The surface that this antibody Fv covered on its target, an HTH arsR-type domain-containing protein from the Terrabacteria group, ran from the charged end of a helix across a loop and onto neighbouring strands.

Target sequence: MTTVANPDTGRALDHPAREQIRVEAVLQALADPIRLRIVREIADRGELPCGVLDLPVSKSTCTHHYRVLRESGVIHQRCVGTSRMNTLRKEDLDALFPGLMDGVLAAPRD

Starting design: VH: QITLKESGPTLVKPTQTLTLTCTFSGFSISKSSFGASWIRQPPGKALEWLASIYYLDSKYYNPSLKSRLTVTKDTSKNQVVLTMTNMDPVDTATYYCARYYRFGYAYWGQGTLVTVSS VL: DIQMTQSPSSLSTSVGDRVTITCRASQDIDGLLAWYQQKPGKAPKLLIYDASSLASGVASRFSGSGSGTDFTFTISSLQPEDVATYFCQQKYSTSLTFGQGTKLEIK

Modelled complex:
């Protein structure tokens, strides 16, 4: 478990180490239309703050979605001031599961 | 190593359509972590963002100009293209393209001055 | 749109002086603010990103601080080559906006 700290805020966020990431956890994290949208937006912009997307869910549900993505190893979160910036752990995921994320990001949307 | 260069006309007449091309070198826009923006600056005035286009082809436009702007990319030519319709003398400005990613606009073209006059 | 308001609009000071420029956002943008230097006839140059991180190759006399809505840009000891216009820019929303700029001159 890799802990990321931001000295300015004093907060620590738990991230699985590359070796701890499990494919079933990744697949379960991606098996939700809201989380897929979040992941696509992060991949598109390269980095995405929490709360910037107008998602059709409550704020607490949104926080849950980001936590599921972080704890599965799909995204990395870092603290900037009072916000969290989200990036895709693509290098880790490509090393563990070649082609998986490319296929997910290339999938057509309705 | 990474460079951007704007190309297009420097003089247009009122009501004409402006097309500007930004050519990337040292970086492939078909790869992940791509974002590009068009930003203009009237002489002696502040920078004004016009449009952005990203890796998965999402596009964003300045709301006050949205009806006049189109941004596209041509990955085979490594180019981003801006089209702005119904040009007016108030649109006279230096037009920049810039690479937007995580850290802001670290890479800018030299800019091209577009003068709109009859 | 998120509006960015800089102050002062212009500043004239002496070589070696400490320079402070402020930028205020119309809403909370966390630390997602950049500072640019622009010399006449040139494209802007990124100096500071994420409010306080120094861009590659930028002199250490430049610094930034702040979060939320209030941000500060500082030149610790003004040099002759620092004569330029300085802009802040928020990267919080997809509708990007720049401050009006601060013109810095040497007395």
């Amino acid at each position: 478990m890799t802990t990321v700290a931001n000295p300015d805020t004093g907060r620590a966020l738990d991230h699985p180490a590359r070796e701890q990431i499990r494919v079933e956890a990744v697949l379960q994290a991606l098996a939700d239309p809201i989380r897929l949208r979040i992941v696509r937006e992060i991949a598109d912009r390269g980095e995405l703050p929490c709360g910037v997307l107008d998602l059709p869910v409550s704020k607490s549900t949104c926080t849950h979605h980001y936590r599921v993505l972080r704890e599965s190893g799909v995204i990395h979160q870092r603290c900037v001031g009072t916000s969290r910036m989200n990036t895709l752990r693509k290098e880790d995921l490509d090393a563990l599961f070649p082609g998986l994320m490319d296929g997910v990001l290339a999938a057509p949307r309705d | 190593q990474i460079t951007l260069k704007e190309s297009g006309p420097t003089l247009v007449k009122p009501t004409q359509t402006l097309t500007l091309t930004c050519t990337f070198s040292g970086f492939s826009i078909s790869k992940s972590s791509f974002g590009a923006s068009w930003i203009r600056q009237p002489p002696g005035k502040a920078l004004e963002w016009l449009a952005s286009i990203y890796y998965l082809d999402s596009k964003y436009y300045n709301p006050s100009l949205k009806s006049r702007l189109t941004v596209t990319k041509d990955t085979s030519k490594n180019q981003v293209v801006l089209t702005m319709t119904n040009m007016d003398p108030v649109d006279t400005a230096t037009y920049y393209c810039a690479r937007y990613y995580r850290f802001g606009y670290a890479y800018w073209g030299q800019g091209t001055l577009v003068t709109v006059s009859s | 749109d998120i509006q960015m308001t800089q102050s002062p609009s212009s500043l004239s000071t002496s070589v070696g002086d400490r320079v402070t420029i402020t930028c205020r956002a119309s809403q909370d943008i966390d630390g997602l603010l950049a500072w640019y230097q622009q010399k006449p006839g040139k494209a802007p140059k990124l100096l500071i990103y994420d409010a306080s991180s120094l861009a590659s190759g930028v002199a250490s006399r430049f610094s930034g601080s702040g979060s939320g809505t209030d941000f500060t840009f500082t030149i610790s000891s003004l040099q002759p080559e620092d004569v330029a216009t300085y802009f802040c820019q928020q990267k919080y929303s997809t509708s990007l906006t720049f401050g009006q700029g601060t013109k810095l001159e040497i007395k």

At the outset, heavy-chain CDR-H2 met the target's helix at Asp44 and Arg45. The light chain also reached Arg45, and covered Pro49 and Val52 in the loop and Arg78, Ser83 and Met85 in the strands. Numbering is sequential along each chain, and the reference is the best design so far. Every structure here was computed, and every binding outcome was inferred from those models without measurement.

## Step 1: Four loops

Heavy-chain serine 33 to glycine and phenylalanine 103 to tyrosine, with light-chain aspartate 30 to arginine and threonine 94 to aspartate, raised predicted affinity and became the reference. In CDR-L3, Asp94 turned simple packing on target Arg45 into a salt bridge. In CDR-L1, Arg30 still lay against target Ser83 but hydrogen-bonded to the Cys50 backbone instead. Neither heavy-chain position made steady contact, so the light-chain pair seemed the likelier cause, although no substitution was isolated.

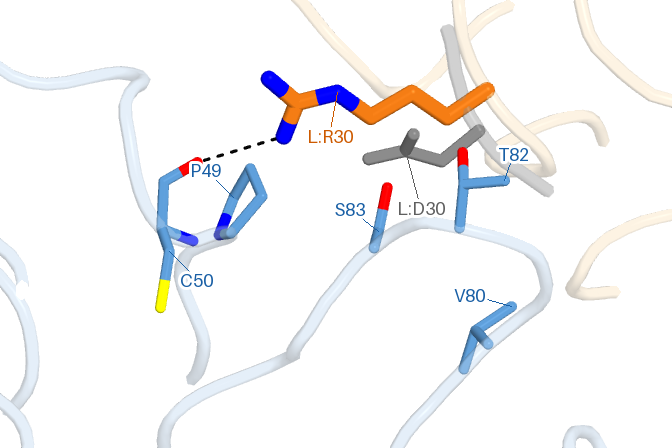
Light-chain aspartate 30 to arginine (old side chain gray, new orange) near target Pro49, Cys50 and Ser83 (blue). Each close-up shows one of several predicted models, with close polar atoms joined by dashes; a bond that most other predictions lack is treated as absent in the text.

## Step 2: Two hydroxyls

With heavy-chain tyrosine 54 to phenylalanine and tyrosine 103 to phenylalanine, the design underperformed the reference in silico. Phe54 kept the packing on target Asp44 and Arg45, position 103 still had no steady partner, and heavy-chain Gly33 even gained a backbone hydrogen bond to target Ala43. The contacts did not explain the decline.

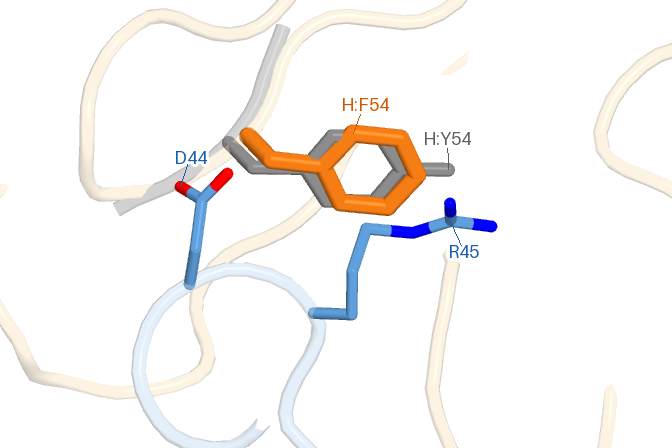
Heavy-chain tyrosine 54 to phenylalanine beside target Asp44 and Arg45.

## Step 3: CDR-L1

Light-chain arginine 30 to isoleucine and leucine 32 to valine lowered predicted affinity. Ile30 rested on target Pro49 and Ser83, but its nonpolar side chain could not hydrogen-bond to Cys50. The shorter Val32 kept Pro49 and no longer reached Met85. Either loss may have mattered.

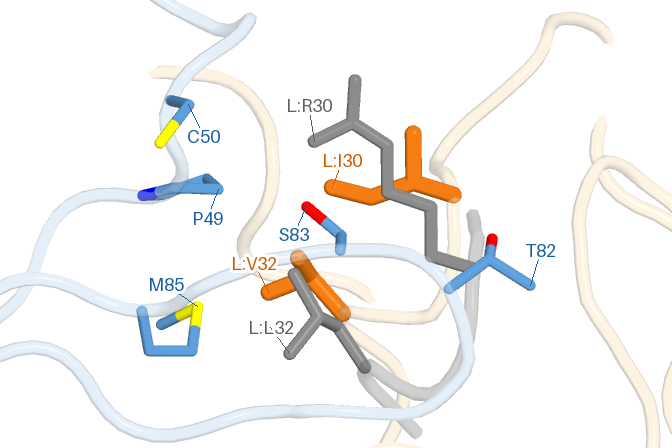
Light-chain arginine 30 to isoleucine and leucine 32 to valine near target Pro49, Cys50, Ser83 and Met85.

## Step 4: Polar groups in CDR-H2

After heavy-chain tyrosine 54 to aspartate and leucine 56 to asparagine, predicted affinity fell steeply. The original pair had covered target Arg40, Asp44 and Arg45, whereas the variant could not be placed reliably. Lost packing surface and a new negative charge near Asp44 were plausible causes.

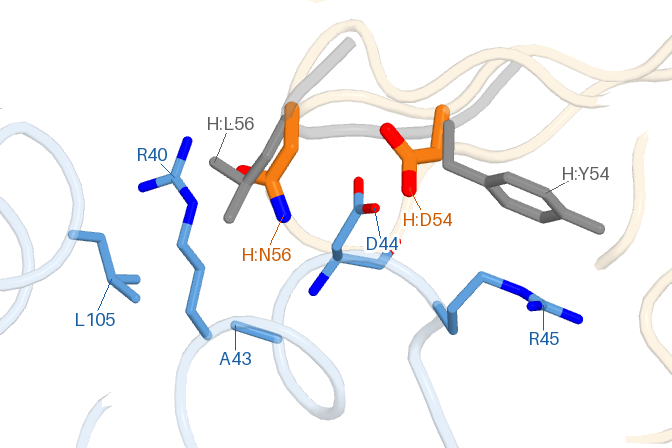
Heavy-chain tyrosine 54 to aspartate and leucine 56 to asparagine, laid onto the reference pose near target Arg40, Asp44 and Arg45.

## Step 5: Bulk in CDR-H2

Heavy-chain leucine 56 to tryptophan and serine 58 to threonine gave a design expected to be a much weaker binder. The Leu56 backbone and Ser58 had both hydrogen-bonded to target Asp44. No trustworthy complex emerged, perhaps because the larger side chains crowded that arrangement.

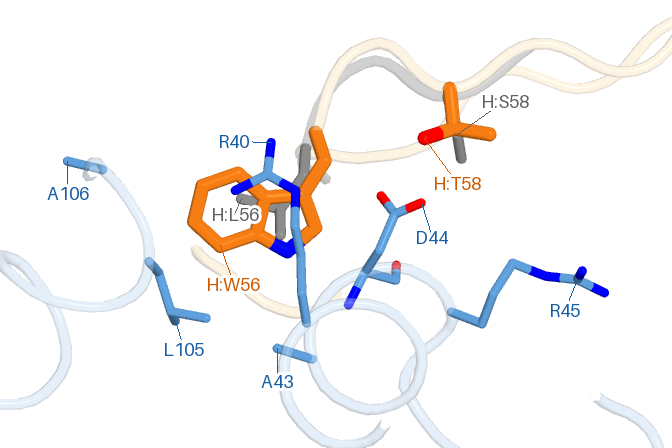
Heavy-chain leucine 56 to tryptophan and serine 58 to threonine, laid onto the reference pose near target Arg40 and Asp44.

## Step 6: Nonpolar groups on both chains

Heavy-chain serine 32 to leucine and serine 58 to phenylalanine, with light-chain leucine 32 to valine and tyrosine 92 to valine, greatly underperformed in silico. The serines had met target Lys90 and Asp44, and the light-chain pair Pro49, Met85 and, faintly, Val52. The variant's placement was uncertain, and removing the hydroxyl beside Asp44 was only one possible cause.

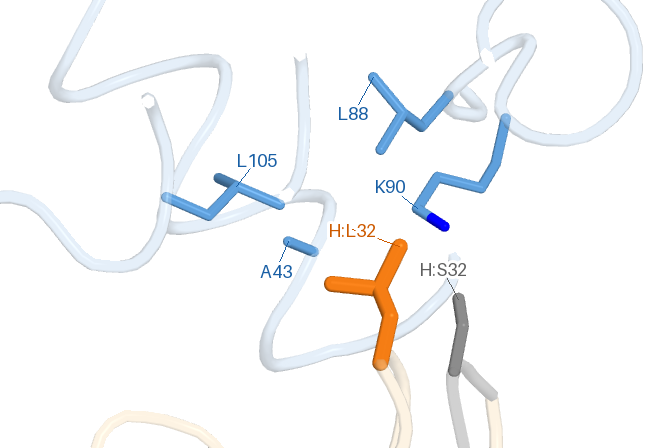
Heavy-chain serine 32 to leucine near target Ala43, Leu88 and Lys90.

## Step 7: A ring and a charge

Heavy-chain leucine 56 to tyrosine and serine 58 to lysine sharply reduced predicted affinity. Lysine could in principle pair with target Asp44, which both original residues had contacted, yet the model found no convincing binding mode. Fit around this aspartate may have mattered more than an opposite charge.

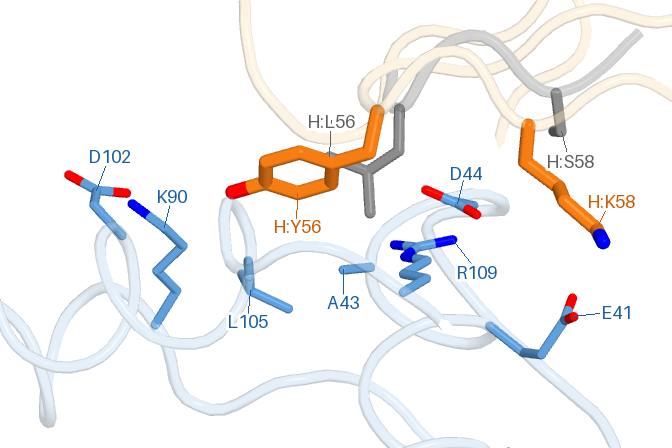
Heavy-chain leucine 56 to tyrosine and serine 58 to lysine with target Ala43, Asp44 and Leu105.

## Step 8: Redistributing aromatics

The design with heavy-chain tyrosine 54 to leucine and tyrosine 60 to threonine, plus light-chain leucine 32 to phenylalanine and tyrosine 92 to isoleucine, was expected to be a weaker binder. Leu54 retained the helix contacts, Phe32 added target Ser83, and Ile92 sat more fully on Val52. However, Thr60 lost a glancing contact with target Arg45, and heavy-chain Arg102 came near the like-charged target Arg78. These costs may have outweighed the extra packing.

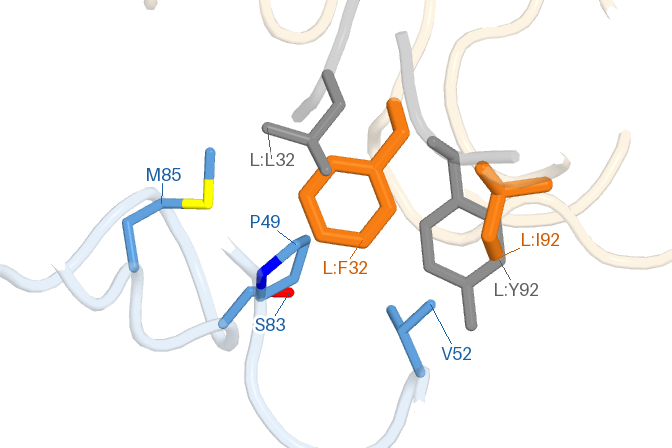
Light-chain leucine 32 to phenylalanine and tyrosine 92 to isoleucine near target Pro49, Val52, Ser83 and Met85.

## Step 9: CDR-H2 and CDR-H3

With heavy-chain tyrosine 54 to leucine and arginine 102 to leucine, predicted affinity fell far below that of the reference. Leu54 still touched target Asp44 and Arg45, and Leu102 still touched Glu47, although without a complementary charge. Heavy-chain Tyr55 lost its packing on Asp44, suggesting that the disturbance spread beyond the substituted residues.

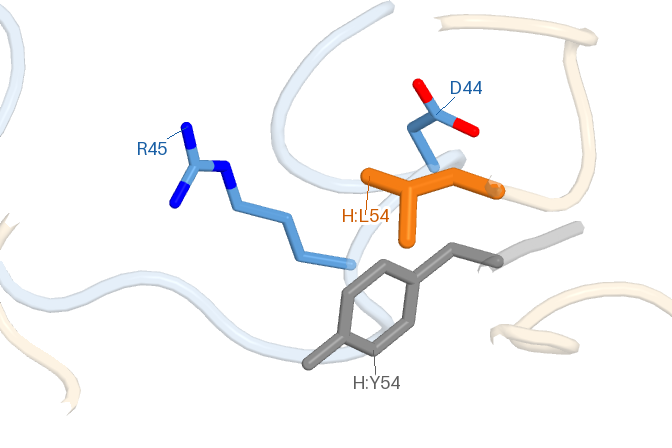
Heavy-chain tyrosine 54 to leucine beside target Asp44 and Arg45.

## Step 10: Three loops

Heavy-chain tyrosine 55 to tryptophan and leucine 56 to histidine, with light-chain arginine 30 to glycine and serine 93 to aspartate, underperformed in silico by a wide margin. Ser93 had no steady partner, but the other three had hydrogen-bonded to target Asp44 or Cys50. Disturbing both sites may explain why no reliable pose remained.

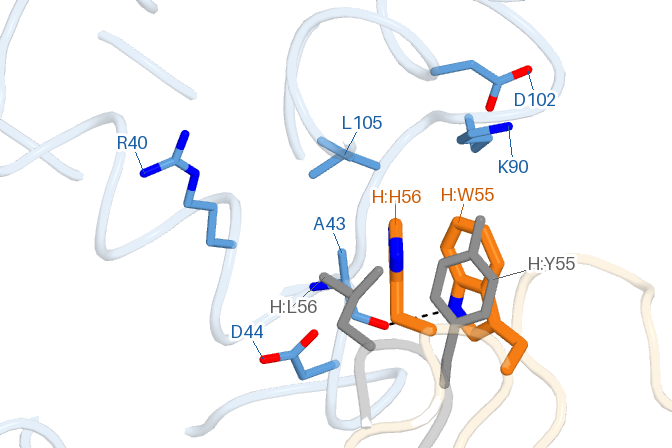
Heavy-chain tyrosine 55 to tryptophan and leucine 56 to histidine with target Arg40, Ala43 and Asp44.

## Step 11: Two charges

Heavy-chain arginine 102 to serine and light-chain aspartate 94 to threonine caused a large fall in predicted affinity. Ser102 stayed against target Glu47 and added a hydrogen bond. Thr94, however, only grazed target Arg45 where there had been a salt bridge, and light-chain Arg30 lost its bond to target Cys50. Both losses may have contributed.

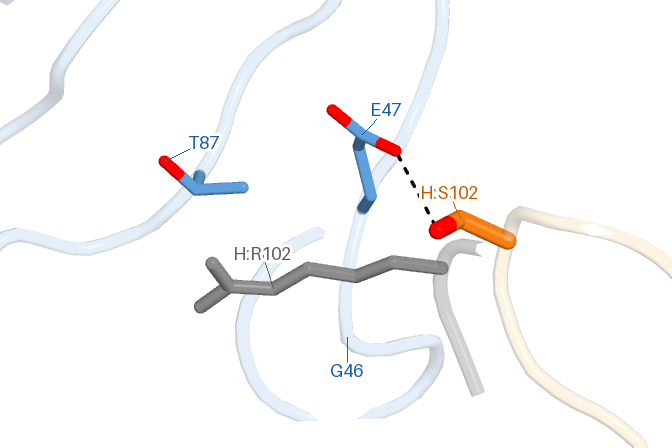
Heavy-chain arginine 102 to serine near target Gly46, Glu47 and Thr87.

## Step 12: CDR-L3

Light-chain tyrosine 92 to leucine and serine 95 to leucine outperformed the reference in silico, and both were carried forward. Position 92 only brushed target Val52 before and after, and position 95 remained without steady contact. Direct contacts left the gain unexplained.

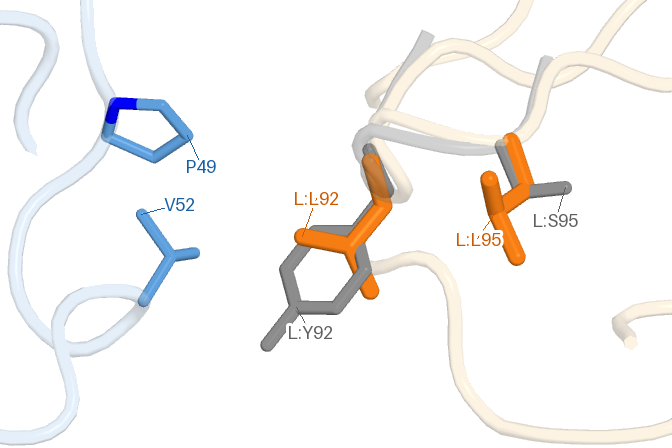
Light-chain tyrosine 92 to leucine and serine 95 to leucine with target Pro49 and Val52.

## Step 13: Smaller side chains

Heavy-chain tyrosine 60 to threonine and light-chain leucine 92 to alanine lowered predicted affinity. Their marginal contacts, with target Arg45 and Val52 respectively, persisted and offered no explanation. The larger side chains may have helped to support their loops.

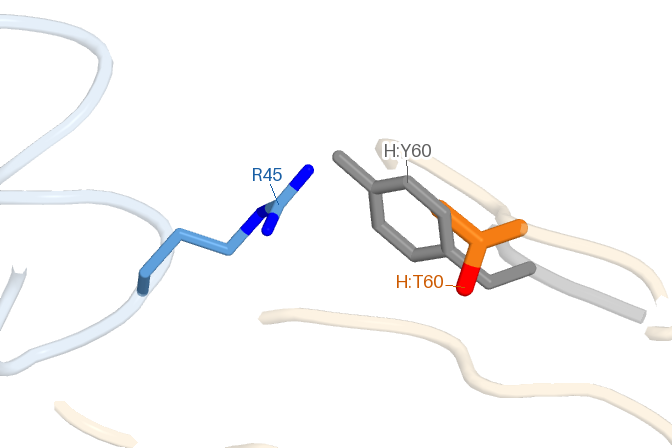
Heavy-chain tyrosine 60 to threonine beside target Arg45.

## Step 14: CDR-H1 and CDR-H2

Carrying heavy-chain serine 32 to valine and leucine 56 to asparagine, the next design was expected to be a far weaker binder. Ser32 had rested on target Lys90 and Leu56 on Asp44. As with every earlier replacement of Leu56, the complex could not be modelled with confidence, which made that substitution the main suspect.

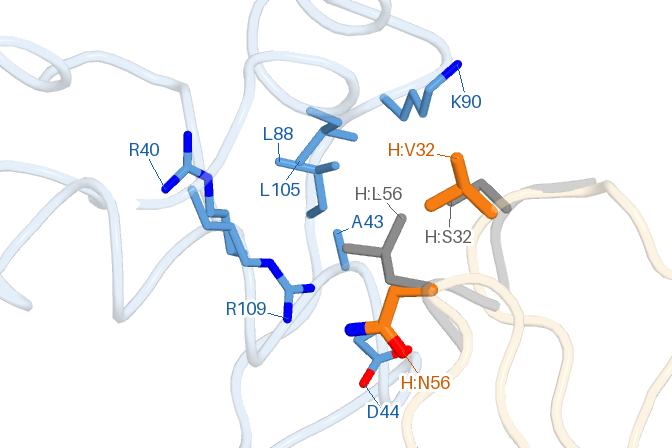
Heavy-chain serine 32 to valine and leucine 56 to asparagine, laid onto the reference pose near target Asp44 and Lys90.

## Step 15: Two charges revisited

Heavy-chain arginine 102 to serine and light-chain aspartate 94 to threonine, repeated on the newer reference, left predicted affinity about level and were not kept. Ser102 maintained contact with target Glu47, and Thr94 replaced the Arg45 salt bridge with packing. Heavy-chain Gly33 gained a backbone hydrogen bond to target Ala43, possibly compensating. The contrast with step 11 suggested that the pair's cost depended on the surrounding sequence.

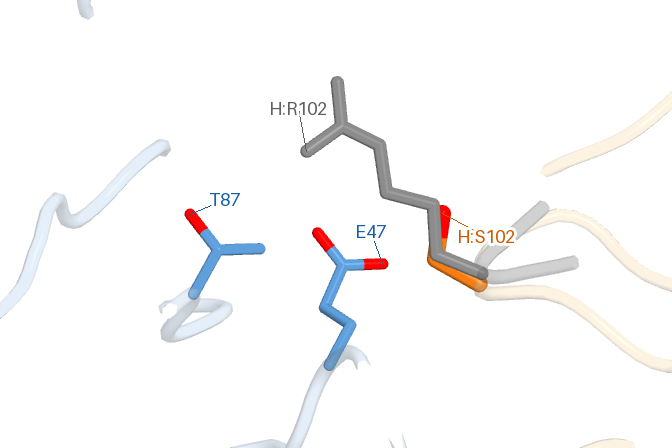
Heavy-chain arginine 102 to serine near target Glu47 and Thr87.

## Step 16: CDR-H1 and CDR-H3

With heavy-chain serine 32 to tyrosine and arginine 102 to serine, predicted affinity rose, and the design became the reference. Ser32 had touched only target Lys90, whereas the broad tyrosine ring also reached the nonpolar Ala43 and Leu88. Position 102 stayed against Glu47. The added packing was the likelier cause, though Tyr32 was never tested alone.

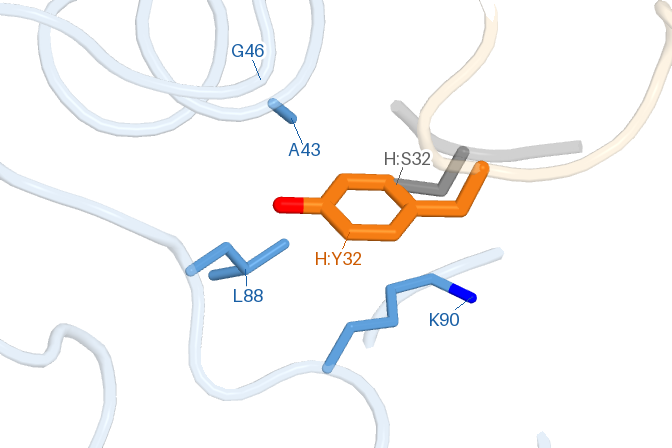
Heavy-chain serine 32 to tyrosine near target Ala43, Leu88 and Lys90.

## Step 17: Light-chain charges

Light-chain arginine 30 to glutamate and aspartate 94 to threonine underperformed in silico. Glu30 kept the packing and hydrogen bond at target Ser83 but lost the bond to the Cys50 backbone, plausibly because a carboxylate cannot donate one. Thr94 still lay against target Arg45, without the salt bridge.

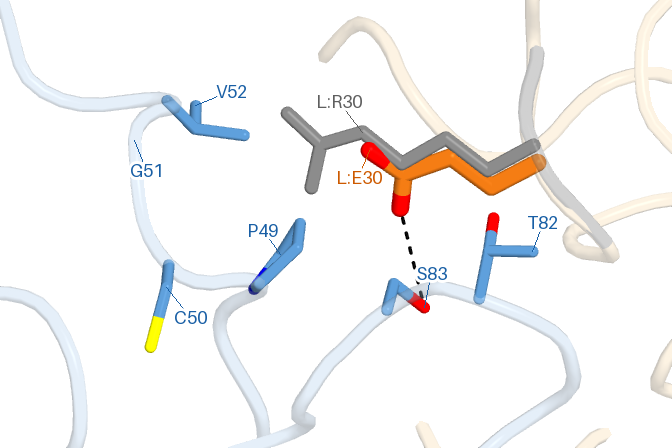
Light-chain arginine 30 to glutamate near target Pro49, Cys50 and Ser83.

## Step 18: CDR-H2 and CDR-L3

Heavy-chain tyrosine 55 to lysine, leucine 56 to proline and aspartate 57 to histidine, with light-chain aspartate 94 to threonine, sent predicted affinity far lower. The heavy-chain trio had contacted target Asp44, Asp57 only faintly, and Asp94 had paired with Arg45. No dependable pose resulted. Proline lacks a backbone amide hydrogen, so it may have broken the bond from position 56 to Asp44.

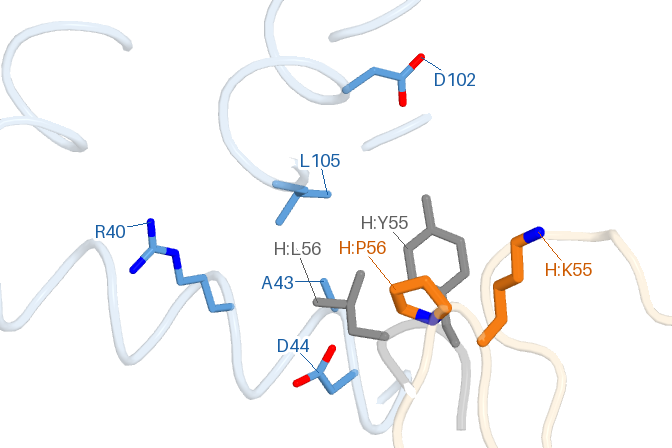
Heavy-chain tyrosine 55 to lysine and leucine 56 to proline with target Arg40, Ala43 and Asp44.

## What the predictions favored

The best design came from step 16 and was expected to be a far stronger binder than the start. It carried heavy-chain Tyr32, Gly33, Ser102 and Tyr103, and light-chain Arg30, Leu92, Asp94 and Leu95.

Final design: VH: QITLKESGPTLVKPTQTLTLTCTFSGFSISKYGFGASWIRQPPGKALEWLASIYYLDSKYYNPSLKSRLTVTKDTSKNQVVLTMTNMDPVDTATYYCARYYSYGYAYWGQGTLVTVSS VL: DIQMTQSPSSLSTSVGDRVTITCRASQDIRGLLAWYQQKPGKAPKLLIYDASSLASGVASRFSGSGSGTDFTFTISSLQPEDVATYFCQQKLSDLLTFGQGTKLEIK

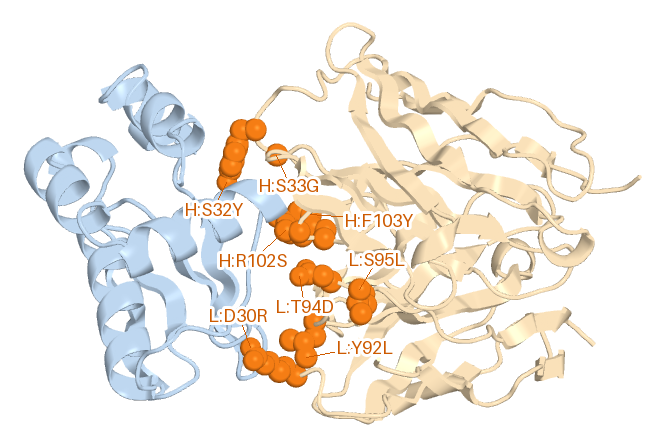
The final complex, with the target pale blue, the binder pale orange and side chains that differ from the start as orange spheres.

The predictions favored an intact heavy-chain CDR-H2 around target Asp44, with Tyr54 for packing, backbone hydrogen bonds from Tyr55 and the aliphatic Leu56, and a small hydroxyl side chain at 58. Nearby, they favored an aromatic at heavy-chain 32 over target Ala43, Leu88 and Lys90, and heavy-chain Tyr60, which hydrogen-bonded to target Arg45 in the final model.

On the light chain, they favored a long hydrogen-bond donor at 30 for target Cys50 and Ser83, leucine at 32 against Pro49, Val80 and Met85, and the leucine pair at 92 and 95. An acid at 94 suited target Arg45, although one variant lost it at no net cost. Light-chain Asp50 formed a salt bridge with target Arg78, while light-chain Lys91 left a like charge beside that arginine; neither was varied.

Above all, the predictions argued against replacing heavy-chain Leu56 or enlarging Ser58, since every such variant lost a reliable pose. Replacing heavy-chain Tyr54 or light-chain Arg30 was also consistently disfavored. Because substitutions always came in groups, these preferences for single positions remained inferences.